Biochemist: The site centres on a phenylalanine in one of the target's helices. That target is a putative antitoxin of the TIGR02293 family, from Piscirickettsiaceae, and the binder is a nanobody.

Target: MGTVIDTSVWSVADIPRGGLRLLNEVERGFKHSTLKRVAEYSGVSQQSLIESLGLNRSTYNRRASVGRLNQDESDRLYRFTEVLSSAIELFEGDKLAAKNWLQSPVKGLGDRAPIDLIKTQAGSEMVLRLIGRLEDGVFT

Starting nanobody: QVQLVETGGGLVQPGGSLRLSCTASGFILIDHVVTWYRQAPGKQRELVAVILKRGAATNYTDSVRGRFTISRDNTKNMVYLQMNSLKPEDTAVYYCNVGKFGSWGQGTQVTVSS

Here is the predicted structure of the unmutated complex.
């Protein structure tokens, strides 16, 4: 009997799945390395992820000496991670297919890529709702 | 017990067309995400096209978008890849895959050459 290792993005990036622990970690700010871990897991480059989250690259780079992201940066990274996790589930664990979809124009999103909509909560919610409809087999 | 079989490969001239087929034994494809991958000699397998369960949506890698079409035939438990406007760069072994089961077939060779 081997060790069961949780390979979800939540475990790999050390992001609490929900509840007060998640809220406290977002308010404190995720570890600076969290963005790198999410990027590596998704196969999206760090630079592309920083841009897609609407983060300031110079500010993000300076956060390395502090060791943590700020609250807004952490909340944005959490929203992407939620979309990523849901997209991977939609593609039945195929991370490459999920990454490709996140970066492709999607008709249900006005031919915009999901990754280009995550800068705002409204965009992230729009993507998550589309994923939910696709999971149920509903065309959009 | 789960097996995937790819067919329909062959030799074709640039600009030509082929239709690849993927069929399964031991499960029903409509209930799963089905992906076509390809692998050219000396290269890693790369995504080509994907179809969500029940055909809810499809997606493609950029190099084939507009030229390839993935589709299902639920009555035959088959998934197809229609490949139009073929280029020499499309030469590869093509595999269908259902990631949930981790199963791959032997693949079908597509060769695009004058």
């Amino acid at each position: 009997m081997g060790t069961v290792i949780d390979t979800s993005v939540w475990s790999v990036a050390d992001i609490p799945r929900g509840g007060l622990r998640l809220l406290n970690e977002v308010e404190r700010g995720f570890k600076h390395s969290t963005l790198k871990r999410v990027a590596e897991y998704s196969g999206v480059s760090q630079q592309s992820l920083i841009e897609s989250l609407g983060l300031n690259r110079s500010t993000y780079n300076r956060r390395a000496s502090v060791g943590r992201l700020n609250q807004d940066e952490s909340d944005r990274l959490y929203r992407f991670t939620e979309v990523l996790s849901s997209a991977i589930e939609l593609f039945e664990g195929d991370k490459l297919a999920a990454k490709n979809w996140l970066q492709s124009p999607v008709k249900g999103l006005g031919d915009r890529a999901p990754i280009d909509l995550i800068k705002t909560q409204a965009g992230s919610e729009m993507v998550l709702r589309l994923i939910g409809r696709l999971e149920d087999g509903v065309f959009t | 017990q789960v097996q995937l079989v790819e067919t329909g490969g062959g030799l074709v001239q640039p600009g030509g067309s082929l239709r690849l087929s993927c069929t399964a034994s031991g499960f029903i494809l409509i209930d799963h995400v089905v992906t076509w991958y390809r692998q050219a000699p000396g290269k890693q397998r790369e995504l080509v096209a994907v179809i969500l369960k029940r055909g809810a949506a499809t997606n493609y890698t950029d190099s084939v978008r507009g030229r390839f079409t993935i589709s299902r035939d639920n009555t035959k438990n088959m998934v197809y890849l229609q490949m139009n406007s073929l280029k020499p760069e499309d030469t590869a072994v093509y595999y269908c895959n259902v990631g949930k089961f981790g199963s791959w077939g032997q693949g079908t060779q597509v060769t695009v050459s004058s």

Numbering each chain sequentially, how do they meet?

Structural biologist: Every structure and binding outcome here comes from computation, not experiment. The phenylalanine is target F91, and binder V33, V50 and L52 gather around it. Binder Y37 hydrogen-bonds to target D94, and binder N59 to target N100 and S104. All mutations are in the binder.

Biochemist: I need a binder at least as good as the starting one. Does H32Q with G55M clear that bar?

Structural biologist: No, it is predicted to fall short. In CDR2, M55 rests against target G137, but binder A56 loses that contact. Binder K53 trades its hydrogen bond to the target's E135 backbone for a salt bridge with E92, and binder V33 loses its backbone bond to E92. The new contacts apparently don't repay the losses.

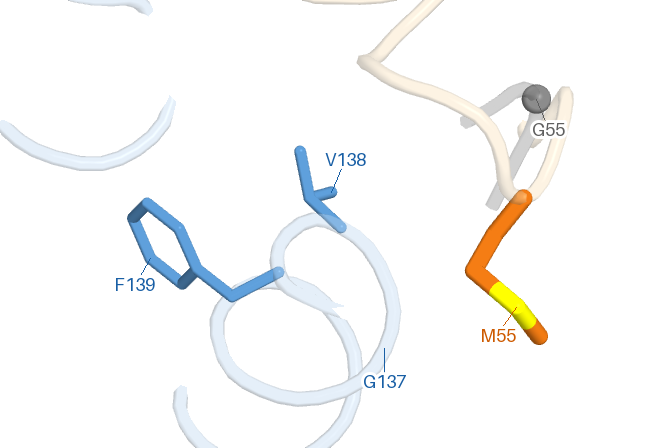
G55M beside target G137, V138 and F139, with the old side chain gray, the new one orange and target residues blue. In every panel, a dashed line is a polar contact in that particular model; the text goes by what most predictions agree on, which may be fewer bonds.

Biochemist: Can L52V, K53N and N59S be regarded as beneficial?

Structural biologist: No, they are predicted to be very detrimental. L52 originally touches target L90, F91 and L134, while K53 and N59 supply hydrogen bonds. The variant can't be placed reliably, so I can only infer that shorter side chains fail to reach.

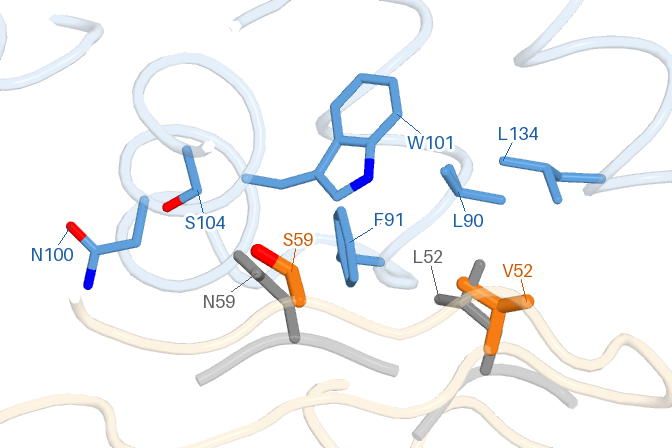
N59S and L52V near target F91, N100, S104 and L134.

Biochemist: Is the R54I, G55F, A56I variant expected to keep, gain or lose binding?

Structural biologist: It is expected to lose a great deal. This stretch lies beside target G137 and F139. Bulky replacements for glycine and alanine may crowd it, but no dependable bound structure emerges to show that.

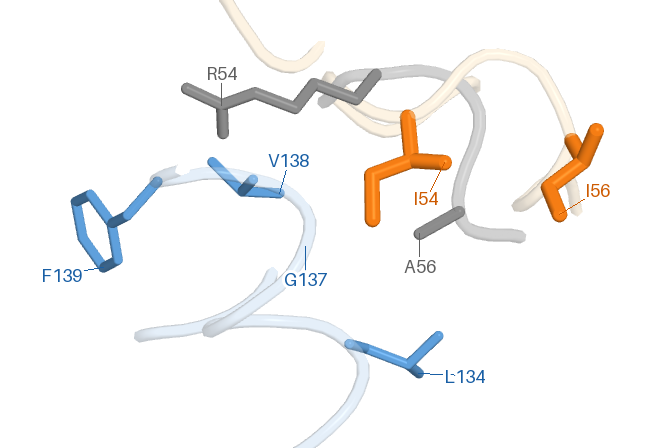
R54I and A56I beside target G137, V138 and F139.

Biochemist: Is the T35S, G99K variant a weaker or stronger partner?

Structural biologist: Stronger, by prediction, and it becomes the running best. In CDR3, G99 only grazes target E92, whereas K99 lies against target D94, plausibly a welcome place for positive charge. Position 35 hardly touches D94 either way, though I can't separate the two mutations' effects.

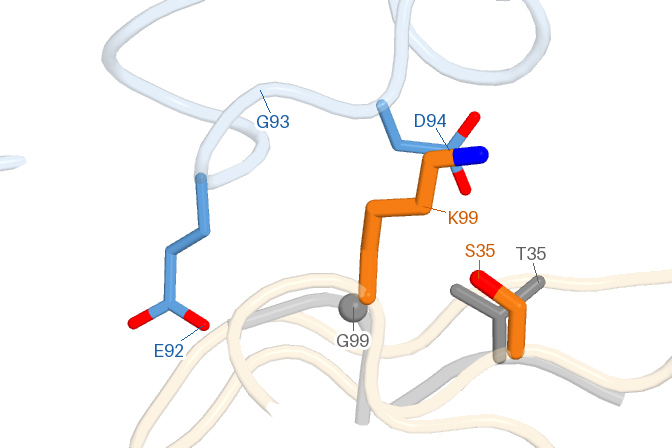
G99K and T35S near target E92, G93 and D94.

Biochemist: Does adding V50I and A57Y make a better or a worse binder?

Structural biologist: A much worse one, as modelled. I50 still meets target F91, and Y57, replacing a barely engaged alanine, contacts target L134 and hydrogen-bonds to W101. However, binder N59 loses its contact with W101, and binder R65 its bond to target S104. The added bulk may displace them.

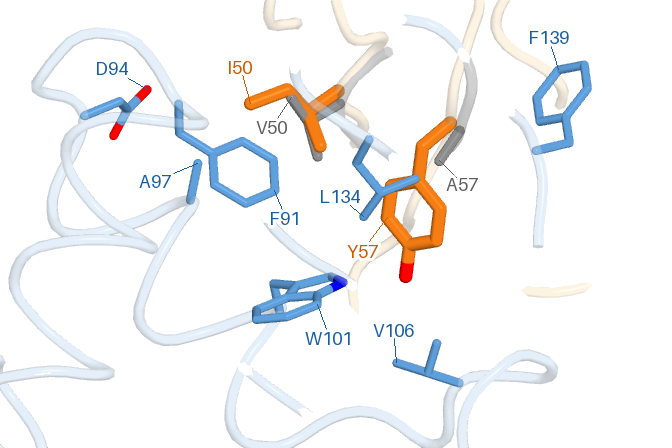
A57Y and V50I among target F91, W101 and L134.

Biochemist: Does D31G with A57S at least match the running best?

Structural biologist: No, it is predicted to fall far short. Before and after, position 31 merely brushes target E92, and position 57 target L134. The contacts don't explain this loss.

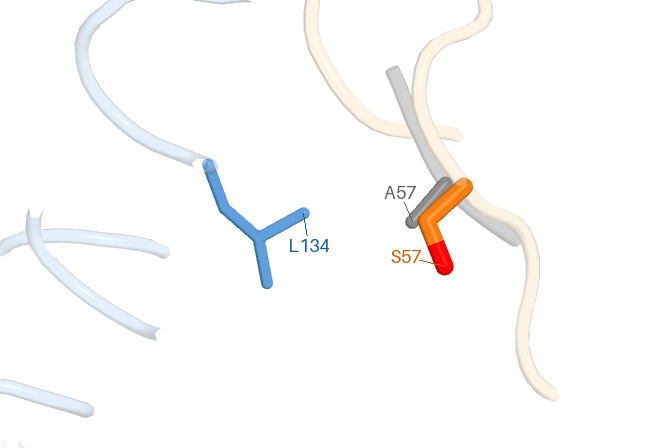
A57S beside target L134.

Biochemist: Are D31Y, K53E and R54Y beneficial for engaging the target?

Structural biologist: No, the computed effect is severely detrimental. In the running best, D31 and K53 skim target E92, and R54 skims target V138 and F139. The variant's placement is uncertain, though E53 might be repelled by E92.

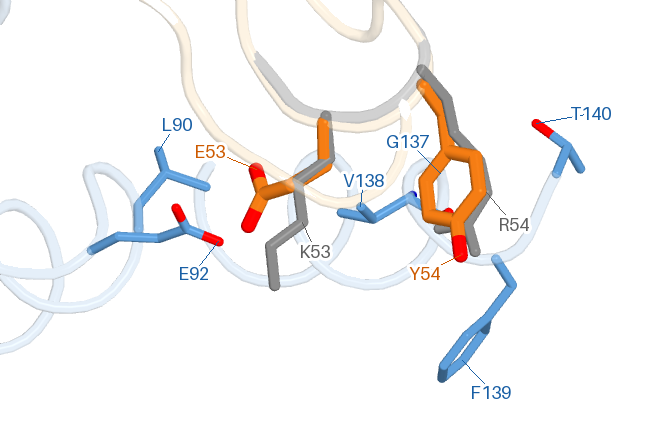
K53E and R54Y, laid onto the earlier design's pose, near target E92, V138 and F139.

Biochemist: Should I expect R54M, N59Y and K100R to keep, gain or lose binding?

Structural biologist: Expect a large loss. M54 gives up a slight contact, while binder R100 adds a salt bridge to target E92. Y59 meets target F91 and hydrogen-bonds to W101, but drops the asparagine's bonds to target N100 and S104. Those may matter more than the gains.

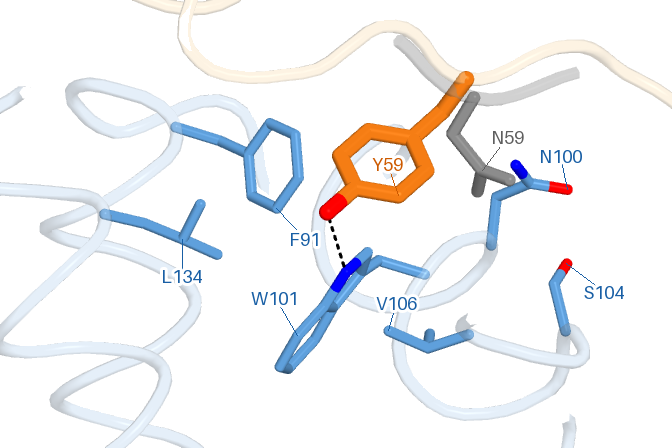
N59Y among target F91, N100, W101 and S104.

Biochemist: Do L52A, R54K and K99R give a weaker or stronger partner?

Structural biologist: Far weaker, the prediction says, with no trustworthy arrangement of the complex. Two mutations conserve charge, so I suspect the loss of leucine's hydrophobic contact with target L90, F91 and L134, although this round doesn't isolate it.

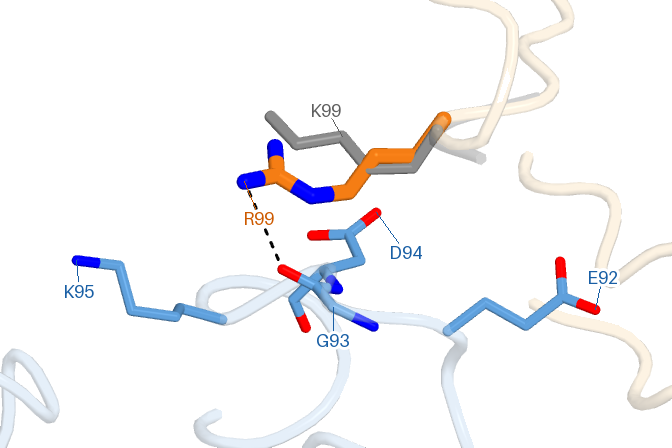
K99R beside target E92, G93 and D94.

Biochemist: Is the binder better or worse with S35V, V50I and R54T?

Structural biologist: Much worse, by prediction, and its contacts can't be assigned. S35 and R54 scarcely touch the target beforehand, while V50 sits against target F91. V50I has now appeared in two poor variants, hinting at limited room there.

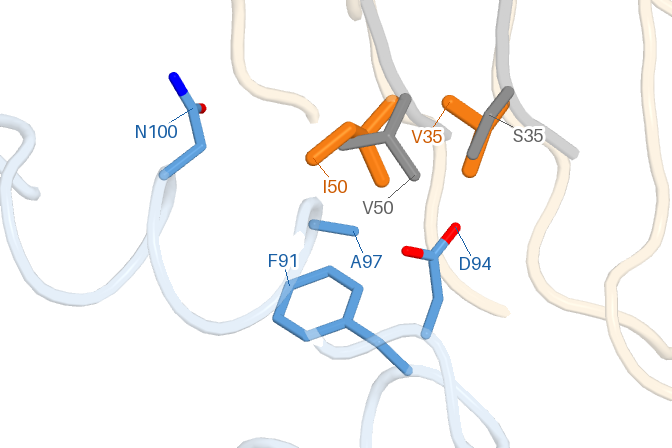
V50I and S35V near target F91, D94 and A97.

Biochemist: Does the L52E, N59V, K99Y variant measure up to the running best?

Structural biologist: No, it is computed to fall well below. E52 keeps target F91 but loses L90 and L134, as might happen with a charge on a hydrophobic patch. V59 stays in contact without hydrogen bonds. Y99 covers target G93 and D94, and binder V50 and R54 gain contacts, but binder Y37 and L47 let go of target D94 and A97, respectively.

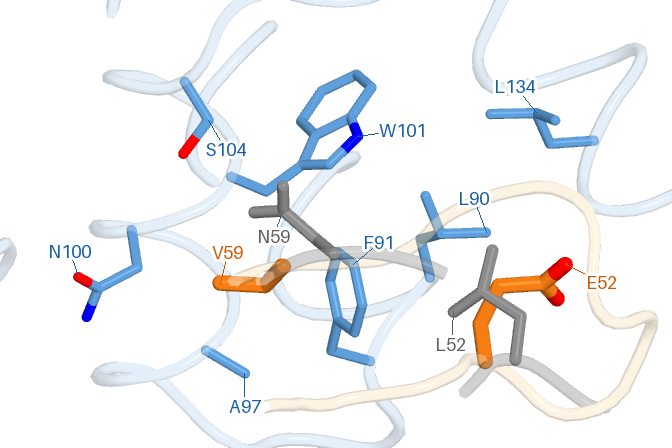
N59V and L52E among target L90, F91, N100 and L134.

Biochemist: Can D31I with N59E be counted as beneficial?

Structural biologist: No, it is predicted to be highly detrimental, leaving no credible binding geometry. D31 is peripheral, but N59 lies against target W101 and bonds to N100 and S104. Glutamate is longer and lacks the amide's hydrogen-bond donor, which may spoil that fit.

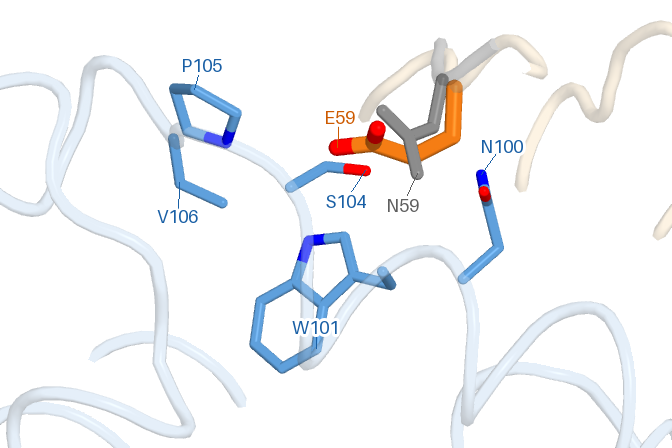
N59E near target N100, W101 and S104.

Biochemist: With L52Y, N59D and K100Y, is binding likely to hold, rise or fall?

Structural biologist: It is predicted to fall sharply, and the new contacts are unknown. Tyrosine may fit poorly where L52 meets target F91, D59 loses the amide, and binder Y100 removes a positive charge beside target E92. Any could contribute.

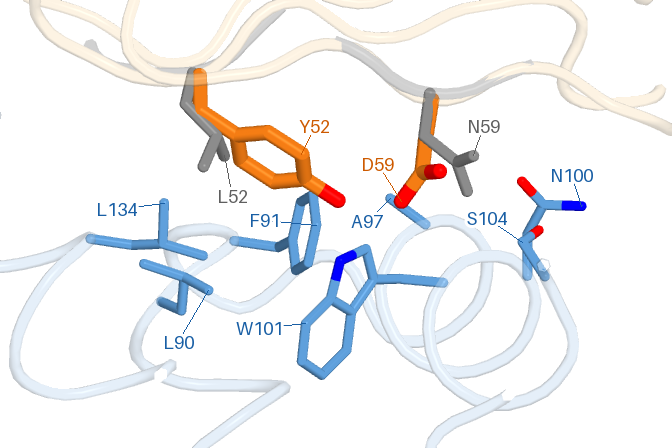
L52Y and N59D, laid onto the earlier design's pose, near target F91, N100 and L134.

Biochemist: Is the V33I, S35T variant a weaker or stronger partner?

Structural biologist: Much weaker, as modelled. I33 still contacts target F91 and E92 but loses the backbone hydrogen bond to E92. The restored T35, like serine, hardly reaches target D94. Crowding at position 33 is possible, but the contacts explain little of so large a drop.

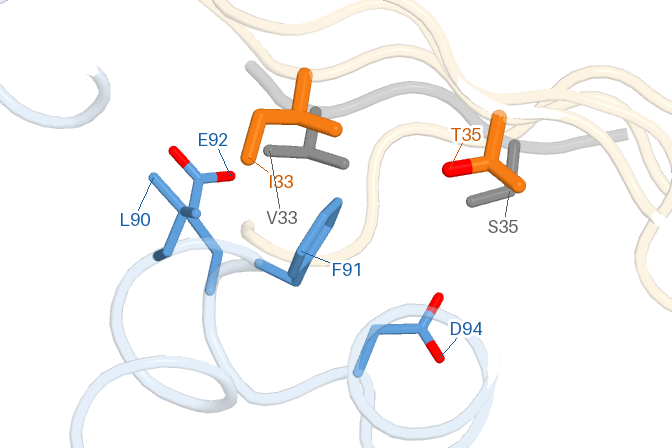
V33I and S35T beside target F91, E92 and D94.

Biochemist: Do L52A, N59H and K100L make a better or a worse binder?

Structural biologist: A far worse one, by prediction, without a reliable docked position. The original residues engage target F91, S104 and E92, respectively, so several supports are probably disturbed together.

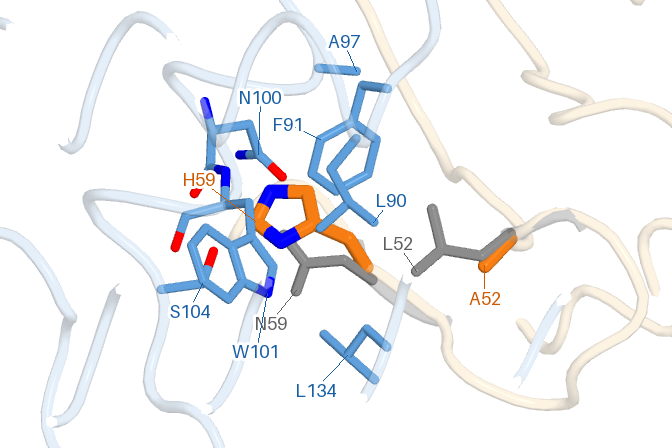
N59H and L52A, laid onto the earlier design's pose, near target F91, W101 and S104.

Biochemist: Is the V33P, V50T, K100S variant at least as good as the running best?

Structural biologist: Yes, it is predicted to surpass it, and all three mutations are kept. P33 and T50 stay against target F91 without adding bulk, although proline forfeits the backbone bond to target E92. That glutamate now accepts hydrogen bonds from binder H32 and from S100, where lysine only rested against it. Binder K53 also reaches target G137. These gains may compensate, but no single mutation can take the credit.

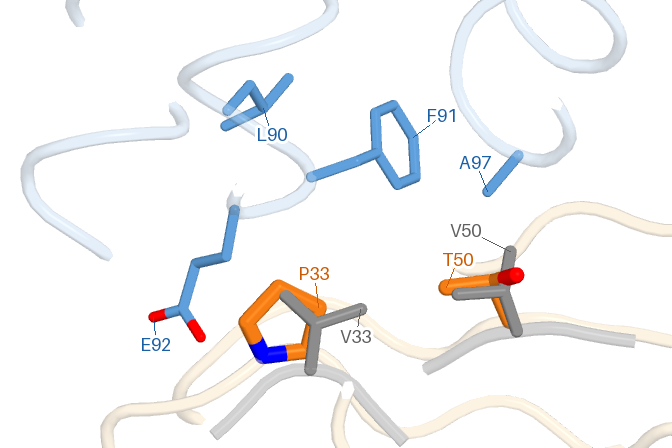
V33P and V50T beside target F91, E92 and A97.

Biochemist: Which design comes out best overall?

Structural biologist: The one carrying V33P, T35S, V50T, G99K and K100S. It is predicted to bind better than the start, with a confidently modelled interface.

Final nanobody: QVQLVETGGGLVQPGGSLRLSCTASGFILIDHPVSWYRQAPGKQRELVATILKRGAATNYTDSVRGRFTISRDNTKNMVYLQMNSLKPEDTAVYYCNVKSFGSWGQGTQVTVSS

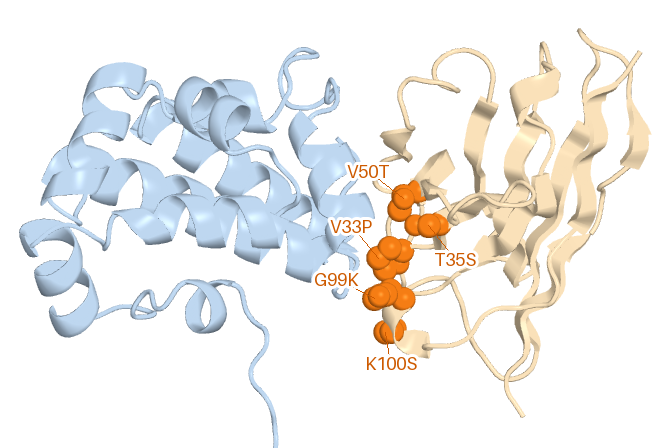
The final complex, with the target pale blue, the binder pale orange and side chains that differ from the start as orange spheres.

Biochemist: So what does this target want from a binder?

Structural biologist: The predictions favor leucine at binder position 52 against target L90, F91 and L134, with compact residues at 33 and 50. They favor hydrogen-bond donors facing the target's acids, H32 and S100 for E92 and Y37 for D94, with K99 alongside. Binder N59 and R65 bond to target S104, L47 covers target A97 and N100, and K53 and R54 hold the target backbone at E135 and D136.

They disfavor replacing L52 or N59, putting isoleucine at 33 or 50, and adding bulk at 55 to 57, even when new contacts appear. Since every mutation comes in combination, these preferences for individual positions remain inferences.